Interviewer: The target is ribosomal RNA small subunit methyltransferase G from Legionella pneumophila: MIGNTKIKSLLEEGLTAFQLDAIGDLLLDFLLLLNKWNKTYNLTAIRDIETMVSKHLFDSLAILPWIKGNHIIDVGTGPGLPGIPLAIAKPDLQFVLLDSNGKKISFLNEVKRQLNIKNIEPIQIRVENYHPNQGFDTVISRAFSSLEQMIKWTEHLVAQDGLWLAMKGRFPDTELVPIHQTYRVERYAVPGIEGERCCVLINNTNKE

The starting minibinder is: MEEAFERLVDRIYALAKKNPEAFSRFESYYNAYEGIQFTRHLMSPEELERAEREVMEKLEELLRELEAQ

This is the structural model for those sequences.
């Protein structure tokens, strides 16, 4: 009980910095579900809710300014990170949450049902087999070993004017060398996380 | 292999959660393991075995460092 009060306080403090005060209760409900399921299914390495506030929620929300358009896919979403926090923060955008792991998709379907989140679509499929009718404005991923691999295996998903958003822990100088597309790198701090985070925004356009 | 991975994760988390540098390494290795599982069908059996072994070795090394403290 005391732990939940502290967790709610941490959420409120950080959400004010993001100007997202209104979604605190829904984000807390998500963490409670994640923590509950994590005891059985090991959906994440983080074993306590307090740490999840910064390492999962704030880390996810930090990339909001760079989401392009209104059709978004989170490739290799795992337990819905960053996809669920982003969808909660932006209820008018549409998020596809793709993973091939059945336990993770079962969790995401339960989150959708329990929290009544209408703008997410969990899909259990191998990424190379997913052929949607419409490309995505933003393709988010942290599941690939390199930016080149990410582009290779998700280029069929990105809209003509679309954007890849790759979440990285540190500046990926060697991964950028083979990239032919125009890109920029955004460095940012996350409340409750030591050090600097990095994401790479890659346009679906070649460098000239 | 999954049972060994989960035991390592639990043990390392308990020892590293108050050590930011160790925790950052732990997260990197955990995420690498999860990425391998997400892309496993894109690898040959030999590539998959090598990738999993390398991550497991890094996790075991981190645990040994933490236990020596």
């Amino acid at each position: 009980m005391i732990g939940n009060t502290k967790i709610k306080s941490l959420l409120e403090e950080g959400l004010t910095a993001f100007q997202l005060d209104a979604i605190g209760d829904l984000l807390l409900d998500f963490l409670l579900l994640l923590n509950k399921w994590n005891k059985t299914y090991n959906l994440t390495a983080i074993r306590d809710i307090e740490t999840m506030v910064s390492k999962h929620l704030f880390d996810s929300l930090a990339i909001l300014p760079w989401i392009k358009g209104n059709h978004i896919i989170d490739v290799g979403t795992g337990p819905g990170l960053p996809g669920i926090p982003l969808a909660i923060a932006k209820p008018d955008l549409q998020f596809v949450l793709l993973d091939s792991n059945g336990k993770k998709i079962s969790f995401l379907n339960e989150v959708k049902r329990q929290l009544n989140i209408k703008n997410i679509e969990p899909i259990q499929i191998r990424v190379e087999n997913y052929h949607p009718n419409q490309g995505f404005d933003t393709v988010i991923s942290r599941a690939f070993s390199s930016l080149e691999q990410m582009i290779k295996w998700t280029e069929h998903l990105v809209a003509q004017d679309g954007l890849w958003l790759a979440m990285k822990g540190r500046f990926p100088d060697t991964e950028l060398v083979p990239i032919h597309q125009t890109y920029r790198v955004e460095r940012y701090a996350v409340p409750g996380i030591e050090g600097e985070r990095c994401c790479v925004l890659i346009n679906n356009t070649n460098k000239e | 292999m999954e049972e060994a991975f989960e035991r390592l994760v639990d043990r390392i988390y308990a020892l590293a959660k108050k050590n930011p540098e160790a925790f950052s390494r732990f997260e990197s290795y955990y995420n690498a393991y999860e990425g391998i599982q997400f892309t496993r069908h894109l690898m040959s059996p030999e590539e998959l075995e090598r990738a999993e072994r390398e991550v497991m070795e890094k996790l075991e090394e981190l645990l040994r460092e933490l236990e020596a403290q």

Designer: All structures here are computer models, and every effect on binding is predicted from them, not measured.

Interviewer: The first mutant is F26L/F38Y/L42I. Binder F26 touches target A45, L42 touches target W153, and F38 sits among target V75, G76, L98, D99, V127, A143 and F144. What happens?

Designer: The modelled interface deteriorates sharply, with no reliable binding position, so the starting design remains the incumbent. Tyrosine's hydroxyl may suit that largely nonpolar pocket poorly, but the mutations cannot be separated.

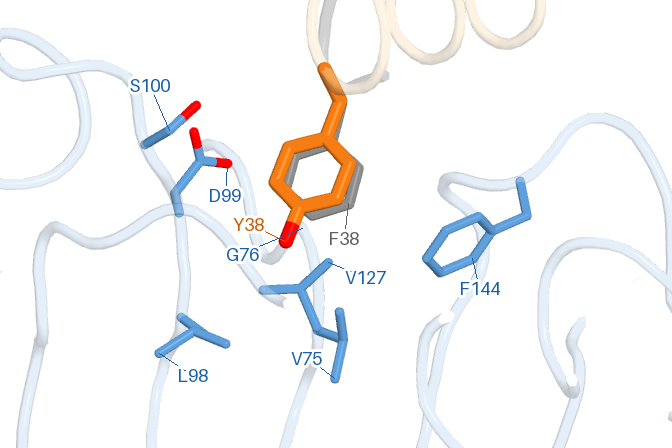
F38Y near target V75, L98, V127 and F144, with the old side chain gray, the new one orange and target residues blue. Only one of the repeated predictions is pictured each time, with dashes for its possible hydrogen bonds; the description keeps to bonds found in a majority of the models.

Interviewer: How about V9G/Y30Q/F38Y/L42F? Binder V9 rests on target A45, and Y30 on target T44 and A45.

Designer: It is expected to reduce affinity greatly, and again the binder cannot be placed with confidence. The recurring F38Y is a suspect, though glycine could also loosen the first helix, and glutamine removes an aromatic surface.

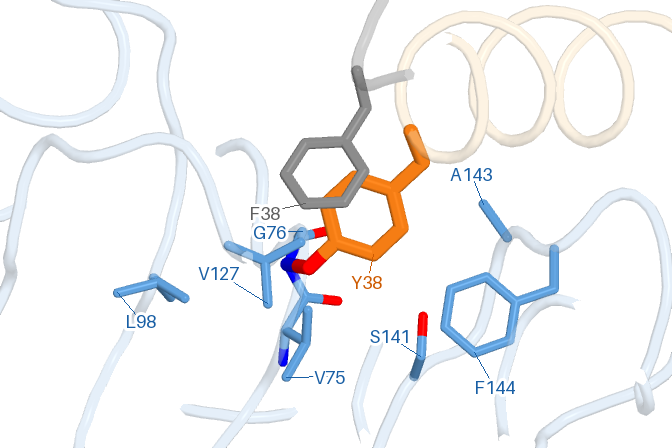
F38Y among target V75, L98, V127, A143 and F144.

Interviewer: In D10F/E27I/Y30N, Y30 changes again, along with binder D10 and E27, which form salt bridges to target R47 and K55 respectively.

Designer: The modelled interface deteriorates. F10 lies against target R47 and I27 against I46, while N30 only grazes A45. Binder E6 also loses its bridge to R47. Nonpolar contact probably compensates poorly for the lost charge pairs and ring.

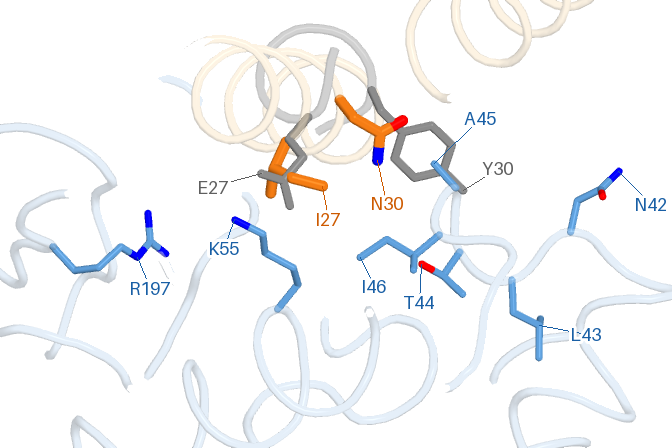
Y30N and E27I near target T44, A45, I46 and K55.

Interviewer: And E6W alone? That first-helix glutamate touches target N42 and pairs with target R47.

Designer: This is expected to enhance affinity, and it becomes the incumbent. Tryptophan keeps contact with both and adds target T44 and A45. Covering this loop with a broad ring seems worth more than the salt bridge.

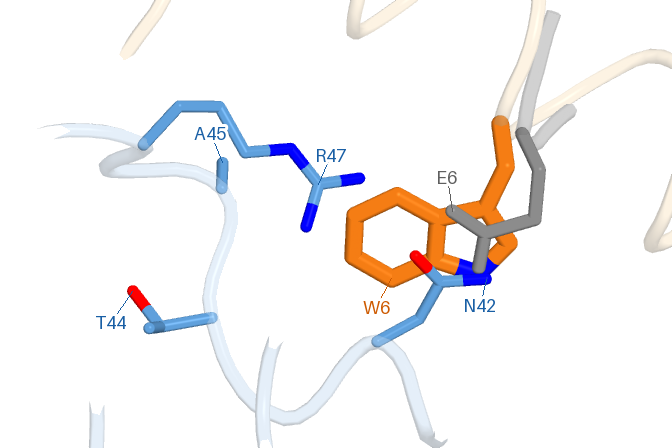
E6W beside target N42, T44, A45 and R47.

Interviewer: What of S24Q, at a second-helix serine with no consistent target contact?

Designer: Predicted affinity is about level, so the incumbent stays. Glutamine merely brushes target R170, apparently too lightly to matter.

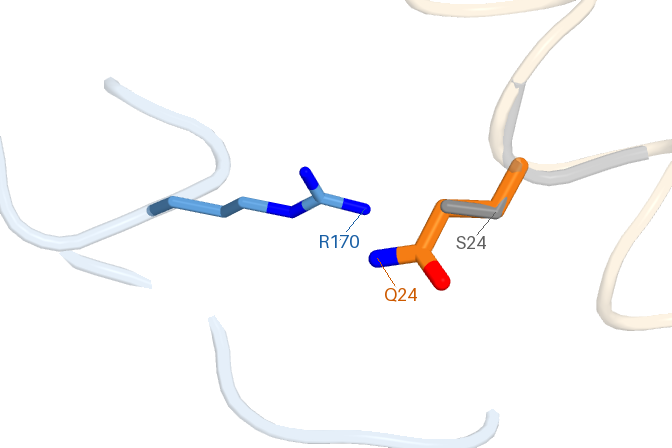
S24Q near target R170.

Interviewer: Now Y13F/S24Q/S28D. Binder Y13 lies on target I46 and R47 and hydrogen-bonds to D48; neither serine has a regular partner.

Designer: The modelled interface holds steady, and the mutant is not kept. F13 covers target I46, R47, D48 and T51, Q24 meets target G169 and R170, and D28 pairs with R170. These gains may offset the lost hydrogen bond, or each may matter little.

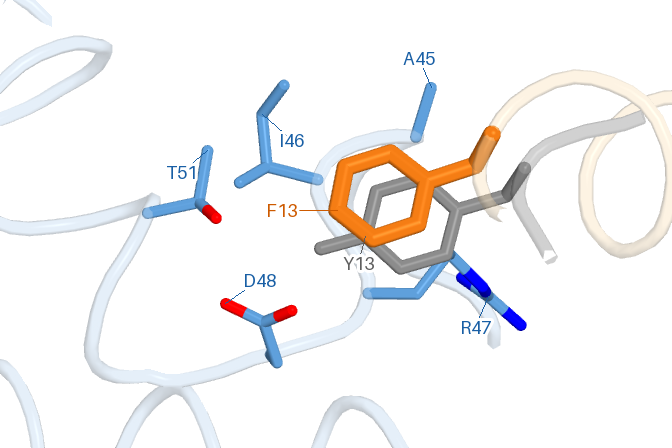
Y13F beside target I46, R47, D48 and T51.

Interviewer: Take V9F/D10N/F23Y/G35K. V9 and D10 meet target A45 and R47 respectively, F23 touches target I46 and K55, and G35 skims target A143.

Designer: A large drop in affinity is expected. F9 contacts target A45 and R47, and K35 contacts A143, but N10 and Y23 hardly reach the target. Binder W6 also lets go of target T44, A45 and R47. The weakened hold on that loop is a plausible cause, with no single mutation clearly responsible.

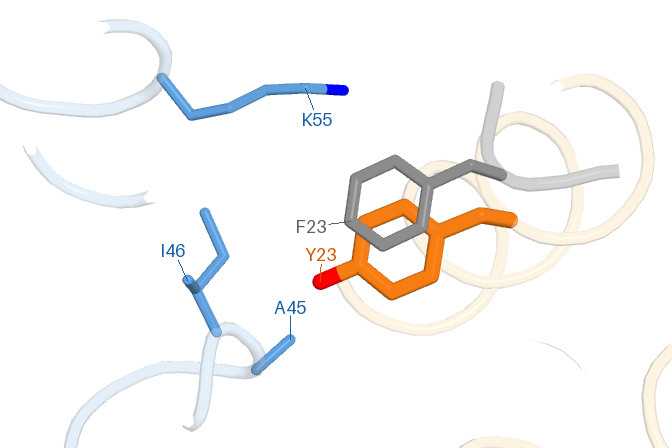
F23Y near target A45, I46 and K55.

Interviewer: What about Y13F/A14P/S24Q/L42G? Y13 is bonded to target D48, binder A14 and S24 lack steady contacts, and binder L42 leans on target W153.

Designer: The modelled interface improves, making this the incumbent. F13 again extends to target T51, and Q24 hydrogen-bonds to the backbone of target G169. G42 scarcely meets W153, but binder T39 now reaches it, and binder H41 bonds to target R126. Binder E27 leaves target K55 and pairs with R197. P14 has no steady contact, and proline usually strains a helix, so the cause is unclear; a subtle repositioning is possible.

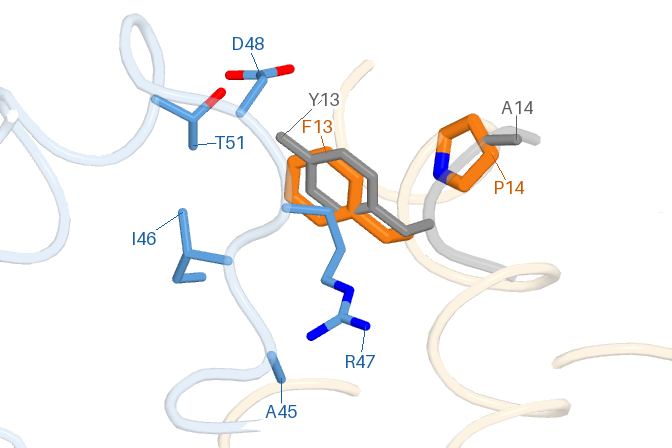
Y13F and A14P near target I46, R47, D48 and T51.

Interviewer: Next comes F23P/Q24E/E27Q/G35S. These binder residues currently touch target I46 and K55, bond to G169, pair with R197 and skim A143, respectively.

Designer: The modelled interface deteriorates. S35 hydrogen-bonds to the backbone of target A143 and S145 and touches F144, but P23 loses contact, while E24 and Q27 only graze the target. Losing the ring and salt bridge probably outweighs serine's gains, and proline may distort the second helix.

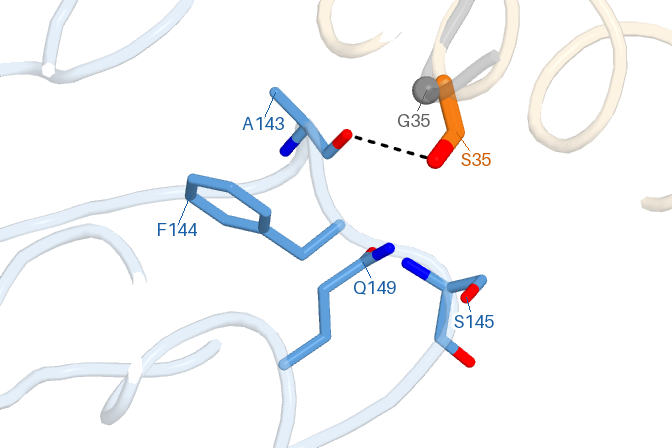
G35S beside target A143, F144 and S145.

Interviewer: And F13L/F26W/T39S? Binder F13 spans target I46, R47, D48 and T51, F26 rests on target A45, and T39 meets target F144 and W153.

Designer: That is expected to reduce affinity substantially. L13 makes only glancing contacts, and S39 keeps W153 but loses F144. W26 reaches target I46, while binder F23 loses it. I infer that the smaller side chains leave gaps, and tryptophan may crowd its neighbour.

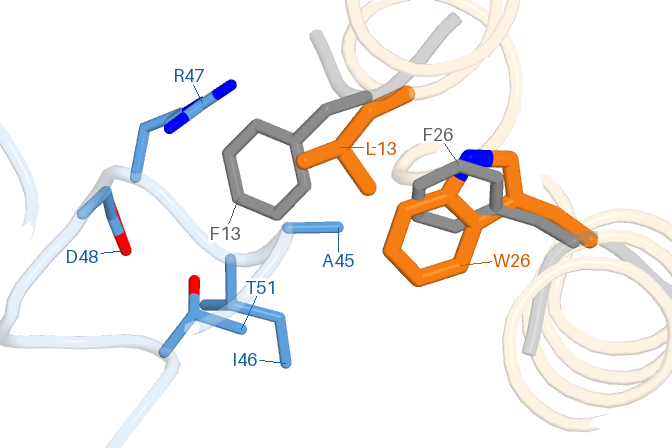
F13L and F26W near target A45, I46, R47, D48 and T51.

Interviewer: Suppose F13Y alone restores the original residue against that same stretch of target.

Designer: Expected affinity hardly moves, and F13 stays. Tyrosine hydrogen-bonds to target D48, T51 and the R47 backbone, perhaps just repaying the cost of taking its hydroxyl out of water. Either ring appears to serve.

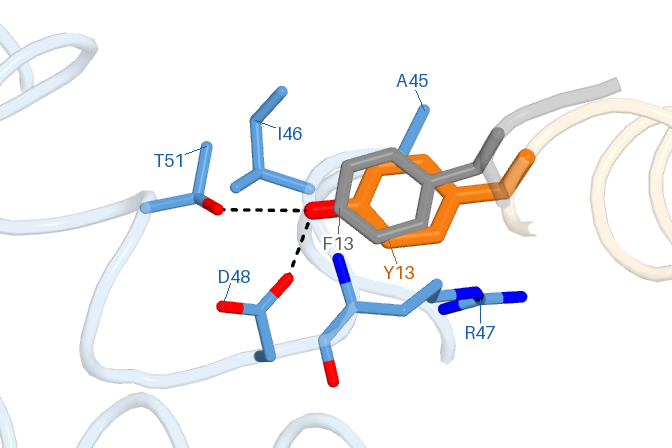
F13Y beside target I46, R47, D48 and T51.

Interviewer: G42L is another reversal, at the binder loop glycine that skims target W153.

Designer: The modelled interface is much the same, so glycine remains. Leucine regains W153 as binder T39 loses it, suggesting that either can cover this spot.

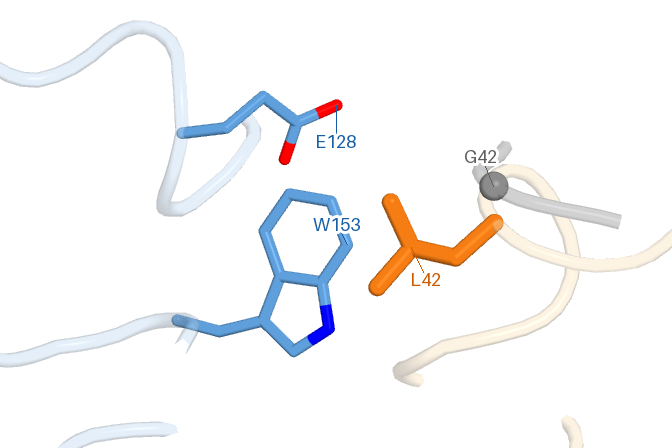
G42L near target E128 and W153.

Interviewer: Q24K replaces the binder glutamine bonded to target G169's backbone. What follows?

Designer: No real change in affinity is predicted, and the incumbent stands. Lysine only brushes target E194 and G195, so that hydrogen bond seems dispensable.

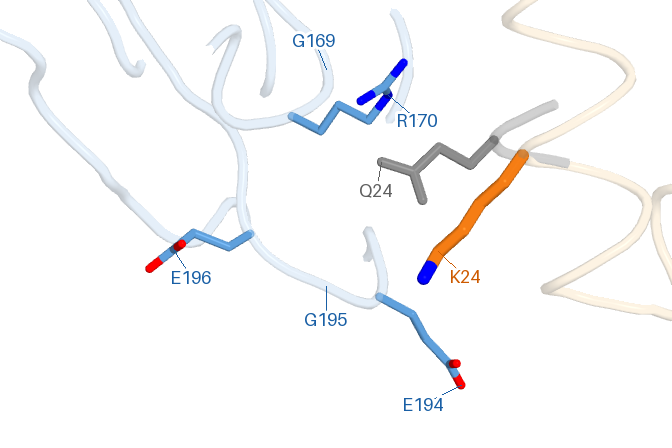
Q24K near target G169, R170, E194 and G195.

Interviewer: Consider V9F/S28D/G35A. Binder V9 now touches target A45 and R47, S28 has no steady partner, and G35 skims target A143.

Designer: The modelled interface improves, and this takes over as incumbent. F9 rests on target A45, D28 pairs with target R170, and A35 nestles against target F144. Binder Q24 bonds to target R197, and E27 now bridges both K55 and R197. Alanine may fill a small gap and steady the helix, but no mutation is isolated. V9F and S28D each appeared earlier in mutants that brought no gain.

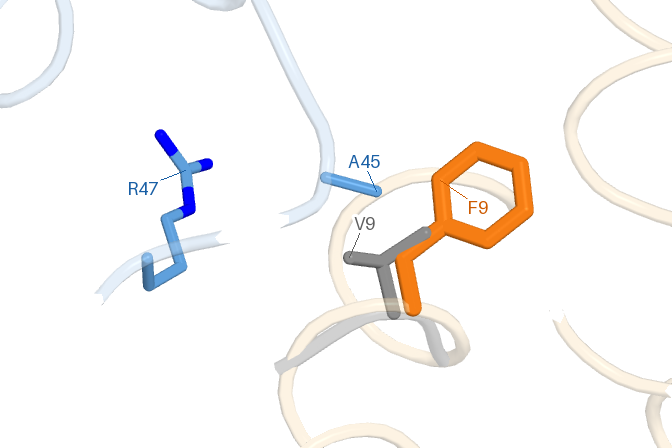
V9F beside target A45 and R47.

Interviewer: Then there is F9M/E27K/A35V, changing the binder's contacts with target A45, the K55 and R197 pair, and F144.

Designer: The modelled interface deteriorates severely, leaving no trustworthy placement, and the mutant is discarded. Lysine would face positive charges where glutamate complemented them, and valine is less comfortable in a helix than alanine. Either could contribute, as could losing the ring at 9.

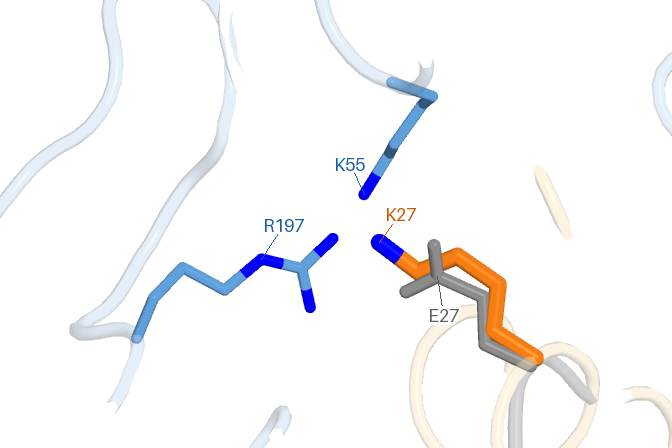
E27K near target K55 and R197, with the mutant laid onto the earlier design's pose.

Interviewer: Which design comes out best overall?

Designer: The one carrying E6W/V9F/Y13F/A14P/S24Q/S28D/G35A/L42G. Its interface is confidently modelled, and it is expected to enhance affinity greatly over the start: MEEAFWRLFDRIFPLAKKNPEAFQRFEDYYNAYEAIQFTRHGMSPEELERAEREVMEKLEELLRELEAQ

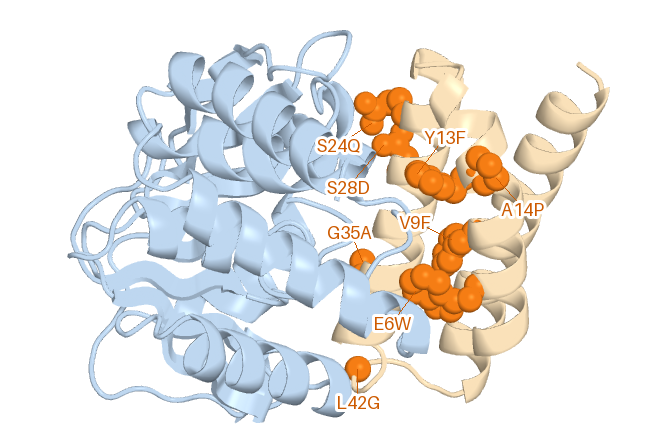
The final complex, with the target pale blue, the binder pale orange and side chains that differ from the start as orange spheres.

Interviewer: So what does this target want from a binder?

Designer: The predictions favor aromatic cover over the target's N42 to D48 loop, from binder W6, F9, F23, F26, Y30 and either phenylalanine or tyrosine at 13. Only W6 shows a benefit on its own. They also favor F38 in the pocket lined by target V75, L98, V127 and F144, with small A35 and T39 beside F144.

Acidic binder residues suit the target's positive charges: D10 for R47, E27 for K55 and R197, D28 for R170, and E34 for K104. Binder positions 24 and 42 appear tolerant.

The predictions argue against tyrosine at 38, smaller side chains at 13 or 30, replacing F23 or F26, removing the negative charge at 10 or 27, and bulky residues at 35. Those cautions all come from combined mutations, so each is provisional.